Mutating a nanobody against a cyanobacterial PIN domain protein

The starting design is a 123-residue nanobody that sits against several helices and neighboring loops of its target, a PIN domain-containing protein from Cyanophyceae. The structures and outcomes here are computed, not measured, so read every effect on binding as a prediction.

Target sequence: MKGLDTNVIVRFLVRDDESQWQQADRYINQALENHQTCLINNIVLCEVAWVLRSRYKIKRDQLITILETLLNTNIFVFENSDDIAWAINQMKSGNADFSDYLIVRINQQAGCDETASFDVKLGQLSQVYRLGS

Starting design: EVQVVESGGGLVQPGGSLRLSCAASGFTDLEIFGDVAWYRQAPGNQHERVAIIGYVGGPKYPDSVKGRFTISRDNAKNTGYLQMNSLKSEDTAVYYCAREWMTSDSDEYNSYWGQGTQVTVSS

This is the structural model for those sequences.
Amino acid sequence: MKGLDTNVIVRFLVRDDESQWQQADRYINQALENHQTCLINNIVLCEVAWVLRSRYKIKRDQLITILETLLNTNIFVFENSDDIAWAINQMKSGNADFSDYLIVRINQQAGCDETASFDVKLGQLSQVYRLGS
Amino acid sequence: EVQVVESGGGLVQPGGSLRLSCAASGFTDLEIFGDVAWYRQAPGNQHERVAIIGYVGGPKYPDSVKGRFTISRDNAKNTGYLQMNSLKSEDTAVYYCAREWMTSDSDEYNSYWGQGTQVTVSS
């Protein structure tokens, strides 16, 4: 099993640097040909989501499609696919960022009674205690 | 099974526009992230790549069509598009869509090709 950092995934998805795109694509395809998987951990996935939206201006519906496609691609392995699927589903009905939903989910699965947040967008979740007013 | 199907070709006057579509299905893994490329072939010529785009972006064009052709893709529909404006008689060809990704060895591409769609530019 191979680990991928954020920039490798971003270069694989975005062909704005031809040389680095070729290297990322070749590395991932070589892993597939050798019957190996590639880990995308929670930190990397959150960073990828942020980079695609903030730097490459990918719209929310397009980002959801990208994240779902990554989740359903057999070569990619995640720390917990159910947590990723939950967070993506929240993006379809709410307005918070992918990483924010994933934080709430991870805290809940770790046994937290609630997640405290100042974010109005997260406060709609029953798992979240909104601070301030 | 993997299928790549072009549509939108036809007869158009010089200066006109056409929009080609490339619907793909049956991809199961890394192939879904593959590039969308458009090639054309006129009788007696080799295939010429006229546009290519990565999964998220980065379109590239040869000088012969730059500024007149625009490639795009809709990943939710697994469909690529080629908008062709200011068409010239020299653009007359069969246009092919290909879905491409590199192999682990060298710079070779694996690809799935459509059947082609005819574009004819004549007055």

Residues are numbered sequentially along each chain, without an antibody scheme. All three binding loops touch the target. In CDR1, L30 and F33 lie on a hydrophobic patch around target F12 and F76, while D35 pairs with target R15. In CDR2, Y55 and V56 gather around target L13. CDR3 runs along the target helix spanning W21 to E33. Each round is compared with the working design, the best one so far.

Round 1. Problem: Does M102Y, in CDR3, make the binder stick better to the target? Solution: No, predicted binding stays roughly where it was. Methionine rests on target W21 and Q22, and its backbone hydrogen-bonds to target D25 and N29. Tyrosine instead lies against target R26 and hydrogen-bonds to it. One hold on the helix seems to replace another, and the starting design stays.

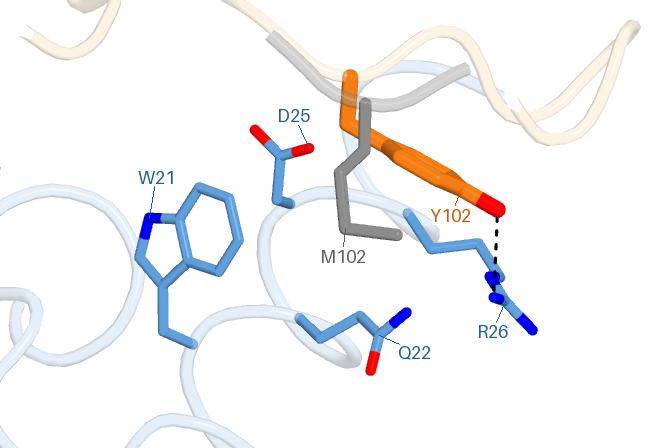
Binder mutation M102Y beside target W21, Q22, D25 and R26, with the old side chain gray, the new one orange and target residues blue. Throughout, dashed lines are the polar contacts of just the one model drawn; the text follows the consensus of the predictions, so the two can differ.

Round 2. Problem: Should we worry about what V56F, in CDR2, does to binding? Solution: Yes, binding is predicted to worsen. Valine fits among target L13, V14, L52 and I58, sharing a backbone hydrogen bond with that L13. A phenyl ring may be too bulky here, though the variant cannot be placed reliably enough to tell. We keep valine.

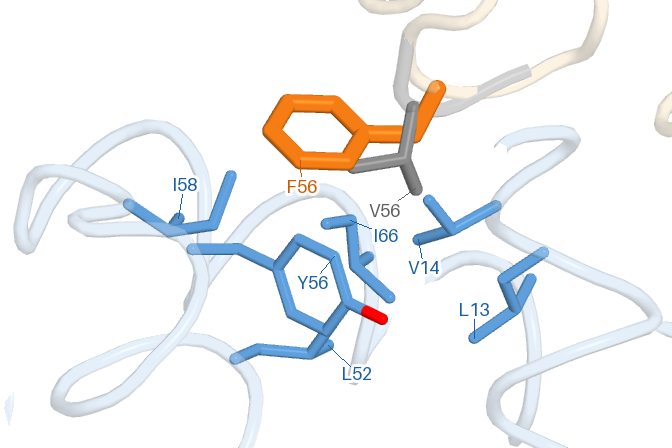
Binder mutation V56F with target L13, V14, L52 and I58.

Round 3. Problem: Would ordering D35S, in CDR1, give us a better binder? Solution: Yes, a far better one is predicted. Aspartate forms a salt bridge with target R15 and touches target W21, whereas serine simply hydrogen-bonds to the arginine. Binder G57 and K60 also gain hydrogen bonds to that arginine's backbone, and binder M102 adjusts its hold on the helix. The smaller, neutral side chain may let the surrounding interface settle, outweighing the lost charge pair. D35S enters the working design.

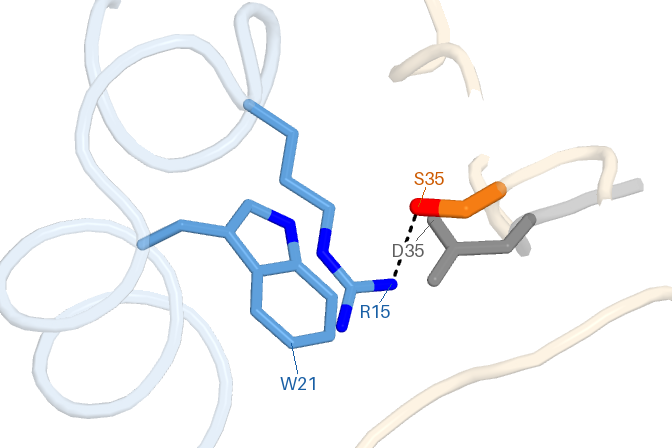
Binder mutation D35S with target R15 and W21.

Round 4. Problem: With I32R, in CDR1, does the binder become less sticky? Solution: No, it is modeled as about equally sticky. Both side chains lean on target T69, so arginine's long carbon stem can apparently stand in for isoleucine. Binder L30 loses contact with target F12, and the mutation is not adopted in this round.

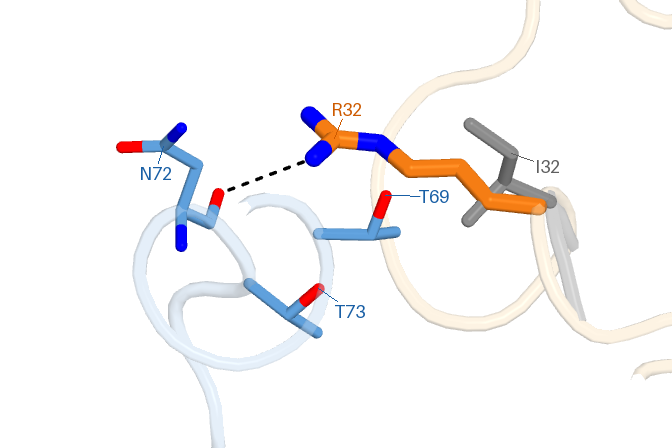
Binder mutation I32R with target T69, N72 and T73.

Round 5. Problem: Does V56I, in CDR2, tighten the binder's hold? Solution: No, computed binding hardly moves. Isoleucine keeps valine's backbone bond to target L13 and all its hydrophobic partners, which in the working design include target I66. There seems to be room for one more carbon. Binder G57 and K60 lose their bonds to target R15, while binder S104 gains a backbone bond to target E33. Valine stays.

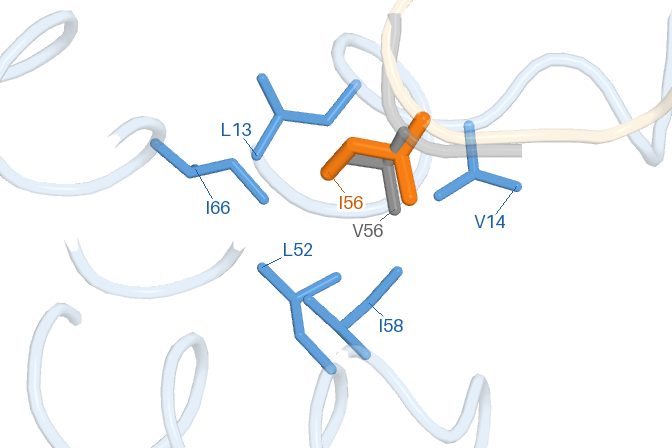
Binder mutation V56I with target L13, V14, L52, I58 and I66.

Round 6. Problem: Should we worry about combining Y55V and G57L in CDR2 with S104Y in CDR3? Solution: Yes, predicted binding is far worse. In the working design, Y55 touches target L13, I66 and T69, G57 bonds to the backbone of target R15, and S104 meets target N29, Q30 and E33. The variant has no dependable modeled position. Losing a ring and a flexible glycine could disturb CDR2, but no single mutation can be blamed. All three are dropped.

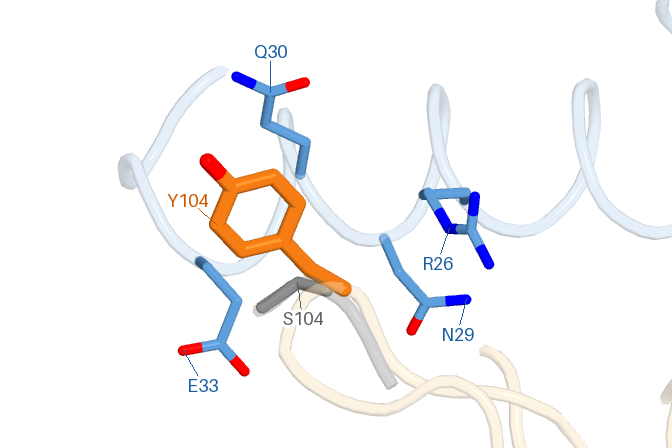
Binder mutation S104Y with target R26, N29, Q30 and E33.

Round 7. Problem: Would Y55I, in CDR2, give us a better binder than we have now? Solution: No, the prediction is a worse binder. Isoleucine still touches target L13 and I66, but loses tyrosine's backbone bond to L13 and its hydrogen bond to target T69. Binder V56 also leaves target I58, and binder G57 lets go of target R15. A branched side chain in place of the flat ring seems to unsettle the loop, so tyrosine remains.

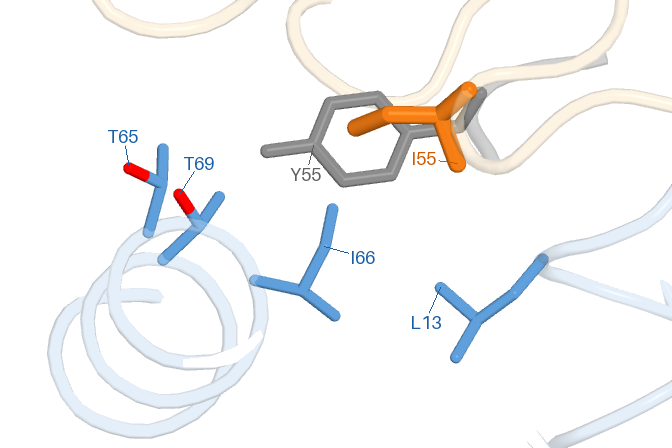
Binder mutation Y55I with target L13, T65, I66 and T69.

Round 8. Problem: With Y55F at that same position, does the binder lose stickiness? Solution: No, it is expected to stick about equally well. Phenylalanine lacks the hydroxyl that bonds to target T69, but rests against that residue, touches target L13 and I66, and preserves the backbone bond. Set beside Y55I, this suggests that the ring matters more than the hydroxyl. The working design is unchanged.

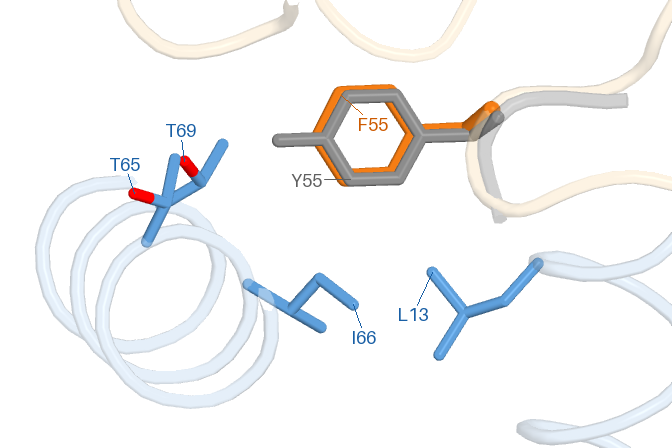
Binder mutation Y55F with target L13, T65, I66 and T69.

Round 9. Problem: Does S35D in CDR1, together with Y55A and V56L in CDR2, make the binder stick better? Solution: No, it makes predicted binding far worse. The set undoes the helpful serine beside target R15, removes the ring from target L13 and I66, and reshapes the side chain facing target V14 and L52. Any of these could contribute, and the variant's placement is too uncertain to show new contacts. None is kept.

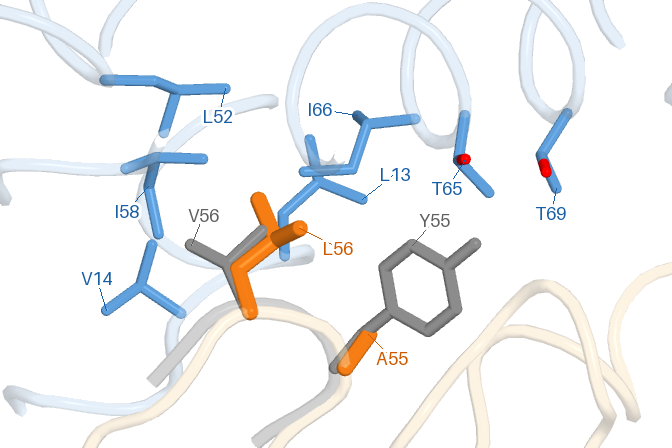
Binder mutations V56L and Y55A with target L13, V14, L52, I58, I66 and T69.

Round 10. Problem: Is V56F a concern for binding now that the binder carries S35? Solution: Yes, binding is again predicted to worsen. Phenylalanine keeps the backbone bond to target L13, but of valine's packing partners, target L13, V14, L52, I58 and I66, only V14 remains. Binder G57, K60 and Y109 each lose a contact too. The ring apparently cannot fit where valine and isoleucine do, and we keep valine.

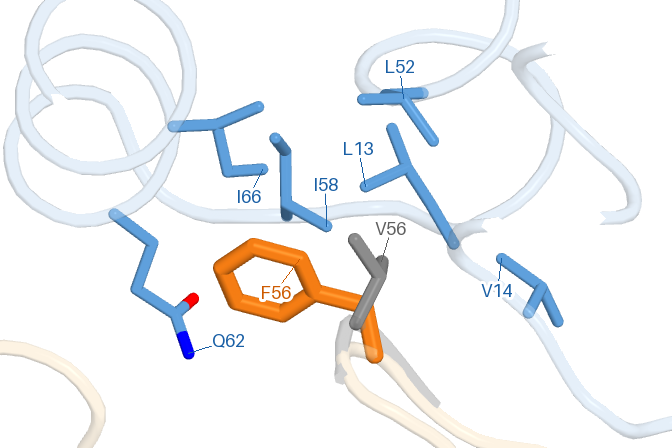
Binder mutation V56F with target L13, V14, L52, I58, Q62 and I66.

Round 11. Problem: Would ordering L30A, in CDR1, get us a better binder? Solution: No, the prediction is a roughly equivalent one. Leucine nestles against target F12, I28, N29, L32, I75 and F76, while alanine only grazes the patch. Binder D29 gains contacts with target L32 and I75, which may compensate, but others are lost elsewhere. The contacts do not fully explain this tolerance. Leucine stays.

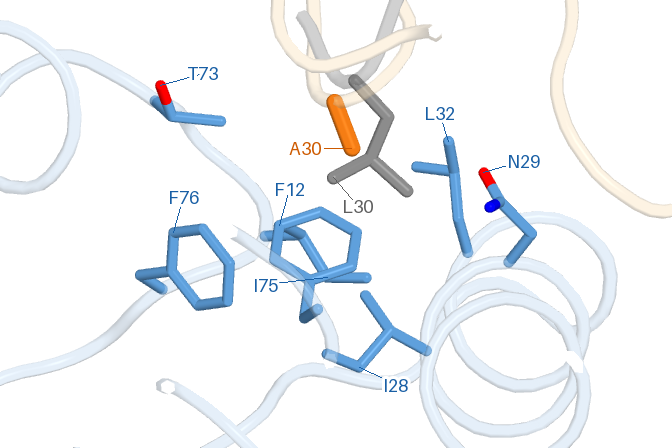
Binder mutation L30A with target F12, I28, N29, L32, I75 and F76.

Round 12. Problem: Does S104L, in CDR3, leave the binder less sticky? Solution: No, computed stickiness is about the same. Like serine, leucine lies against target N29, Q30 and E33, but its side chain cannot hydrogen-bond to the glutamate. That bond may be worth little on a polar surface where water competes for it. We retain serine.

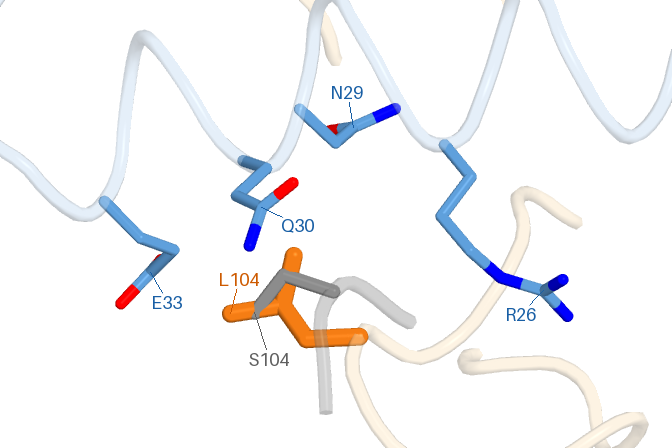
Binder mutation S104L with target R26, N29, Q30 and E33.

Round 13. Problem: Do D29P in CDR1, G58S in CDR2 and M102R in CDR3 together improve binding? Solution: No, they make predicted binding worse. Proline loses aspartate's hydrogen bond to the backbone of target N74. Serine settles on target D16, which glycine only brushes. Arginine gives up methionine's packing along target W21, Q22, D25 and R26, and brings a positive charge close to that R26. Repulsion and a loosened CDR1 are both plausible causes, which this round cannot separate. The set is discarded.

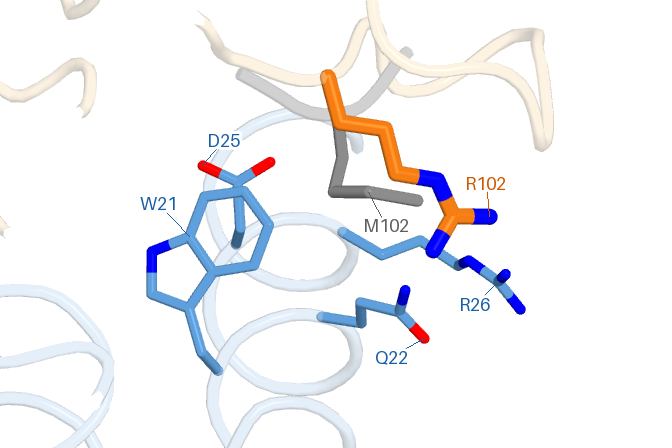
Binder mutation M102R with target W21, Q22, D25 and R26.

Round 14. Problem: Should we worry about what E31R, in CDR1, does to binding? Solution: No, it is predicted to enhance it. Glutamate has no lasting contact with the target, whereas the longer arginine hydrogen-bonds to target N29. That added link probably explains the gain, even though binder K60 and S104 each lose a packing contact. E31R joins the working design.

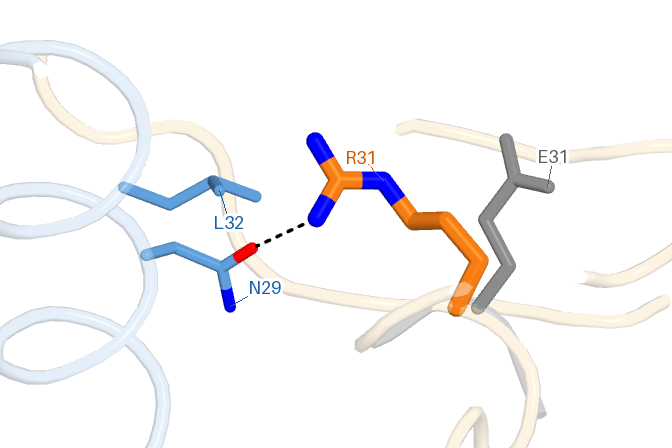
Binder mutation E31R with target N29 and L32.

Round 15. Problem: Would I32R in CDR1, with Y109P and N110Y in CDR3, give us a better binder? Solution: Yes, a better binder is predicted. Arginine keeps isoleucine's contact with target T69 and adds hydrogen bonds to target T73 and the backbone of target N72. Proline stays on target W21 but gives up tyrosine's bonds to target R15 and E18. Binder position 110 makes no stable contact before or after. The arginine's bonds may help, yet I32R alone changes little in the earlier design of round 4, so the credit goes to the combination. All three are carried forward.

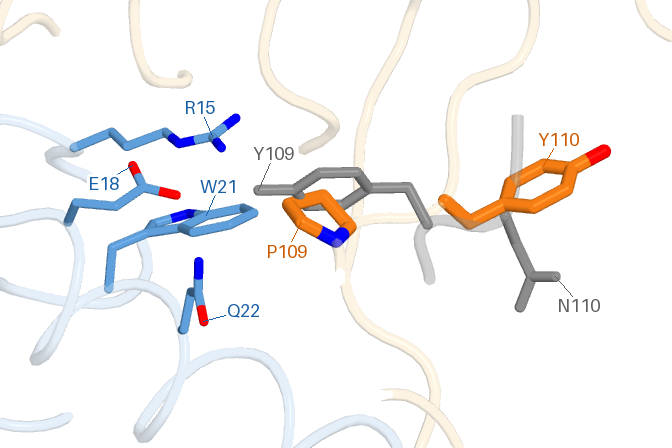
Binder mutations Y109P and N110Y with target R15, E18, W21 and Q22.

The best design overall is that of round 15. It carries E31R, I32R, D35S, Y109P and N110Y, has a confidently modeled interface, and is predicted to bind far better than the start.

Final design: EVQVVESGGGLVQPGGSLRLSCAASGFTDLRRFGSVAWYRQAPGNQHERVAIIGYVGGPKYPDSVKGRFTISRDNAKNTGYLQMNSLKSEDTAVYYCAREWMTSDSDEPYSYWGQGTQVTVSS

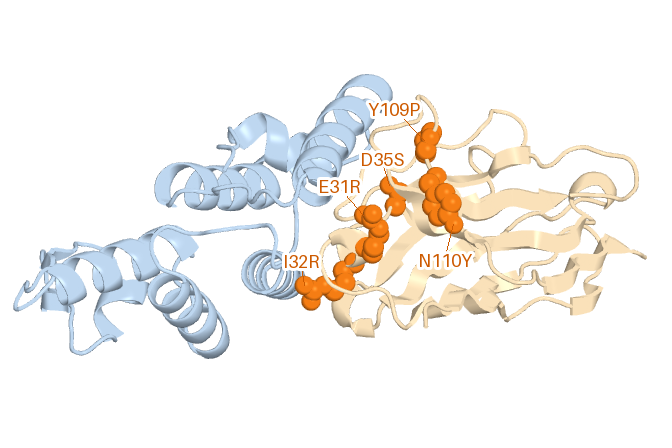
The whole final complex, with the target pale blue, the binder pale orange and the side chains that differ from the start as orange spheres.

What, then, does this target want from a binder? Around target L13, the predictions favor an aromatic ring at binder position 55 and valine or isoleucine at 56, both bonded backbone to backbone with the target. Beside target R15, they strongly favor small, neutral serine over aspartate at binder position 35. In the final model, binder E100 supplies a salt bridge to that arginine.

In CDR1, the predictions favor arginine at 31, reaching target N29, and arginine at 32 in company with binder P109 and Y110. Binder L30 and F33 cover the hydrophobic patch, although alanine is tolerated at 30 and F33 is untested. Along the target helix, binder position 102 accepts methionine or tyrosine, and 104 accepts serine or leucine.

The predictions argue against phenylalanine at binder position 56, losing the ring at 55 and restoring aspartate at 35. More tentatively, because these appear only in combinations, they also discourage a bulky replacement for binder G57 and a positive charge beside target R26.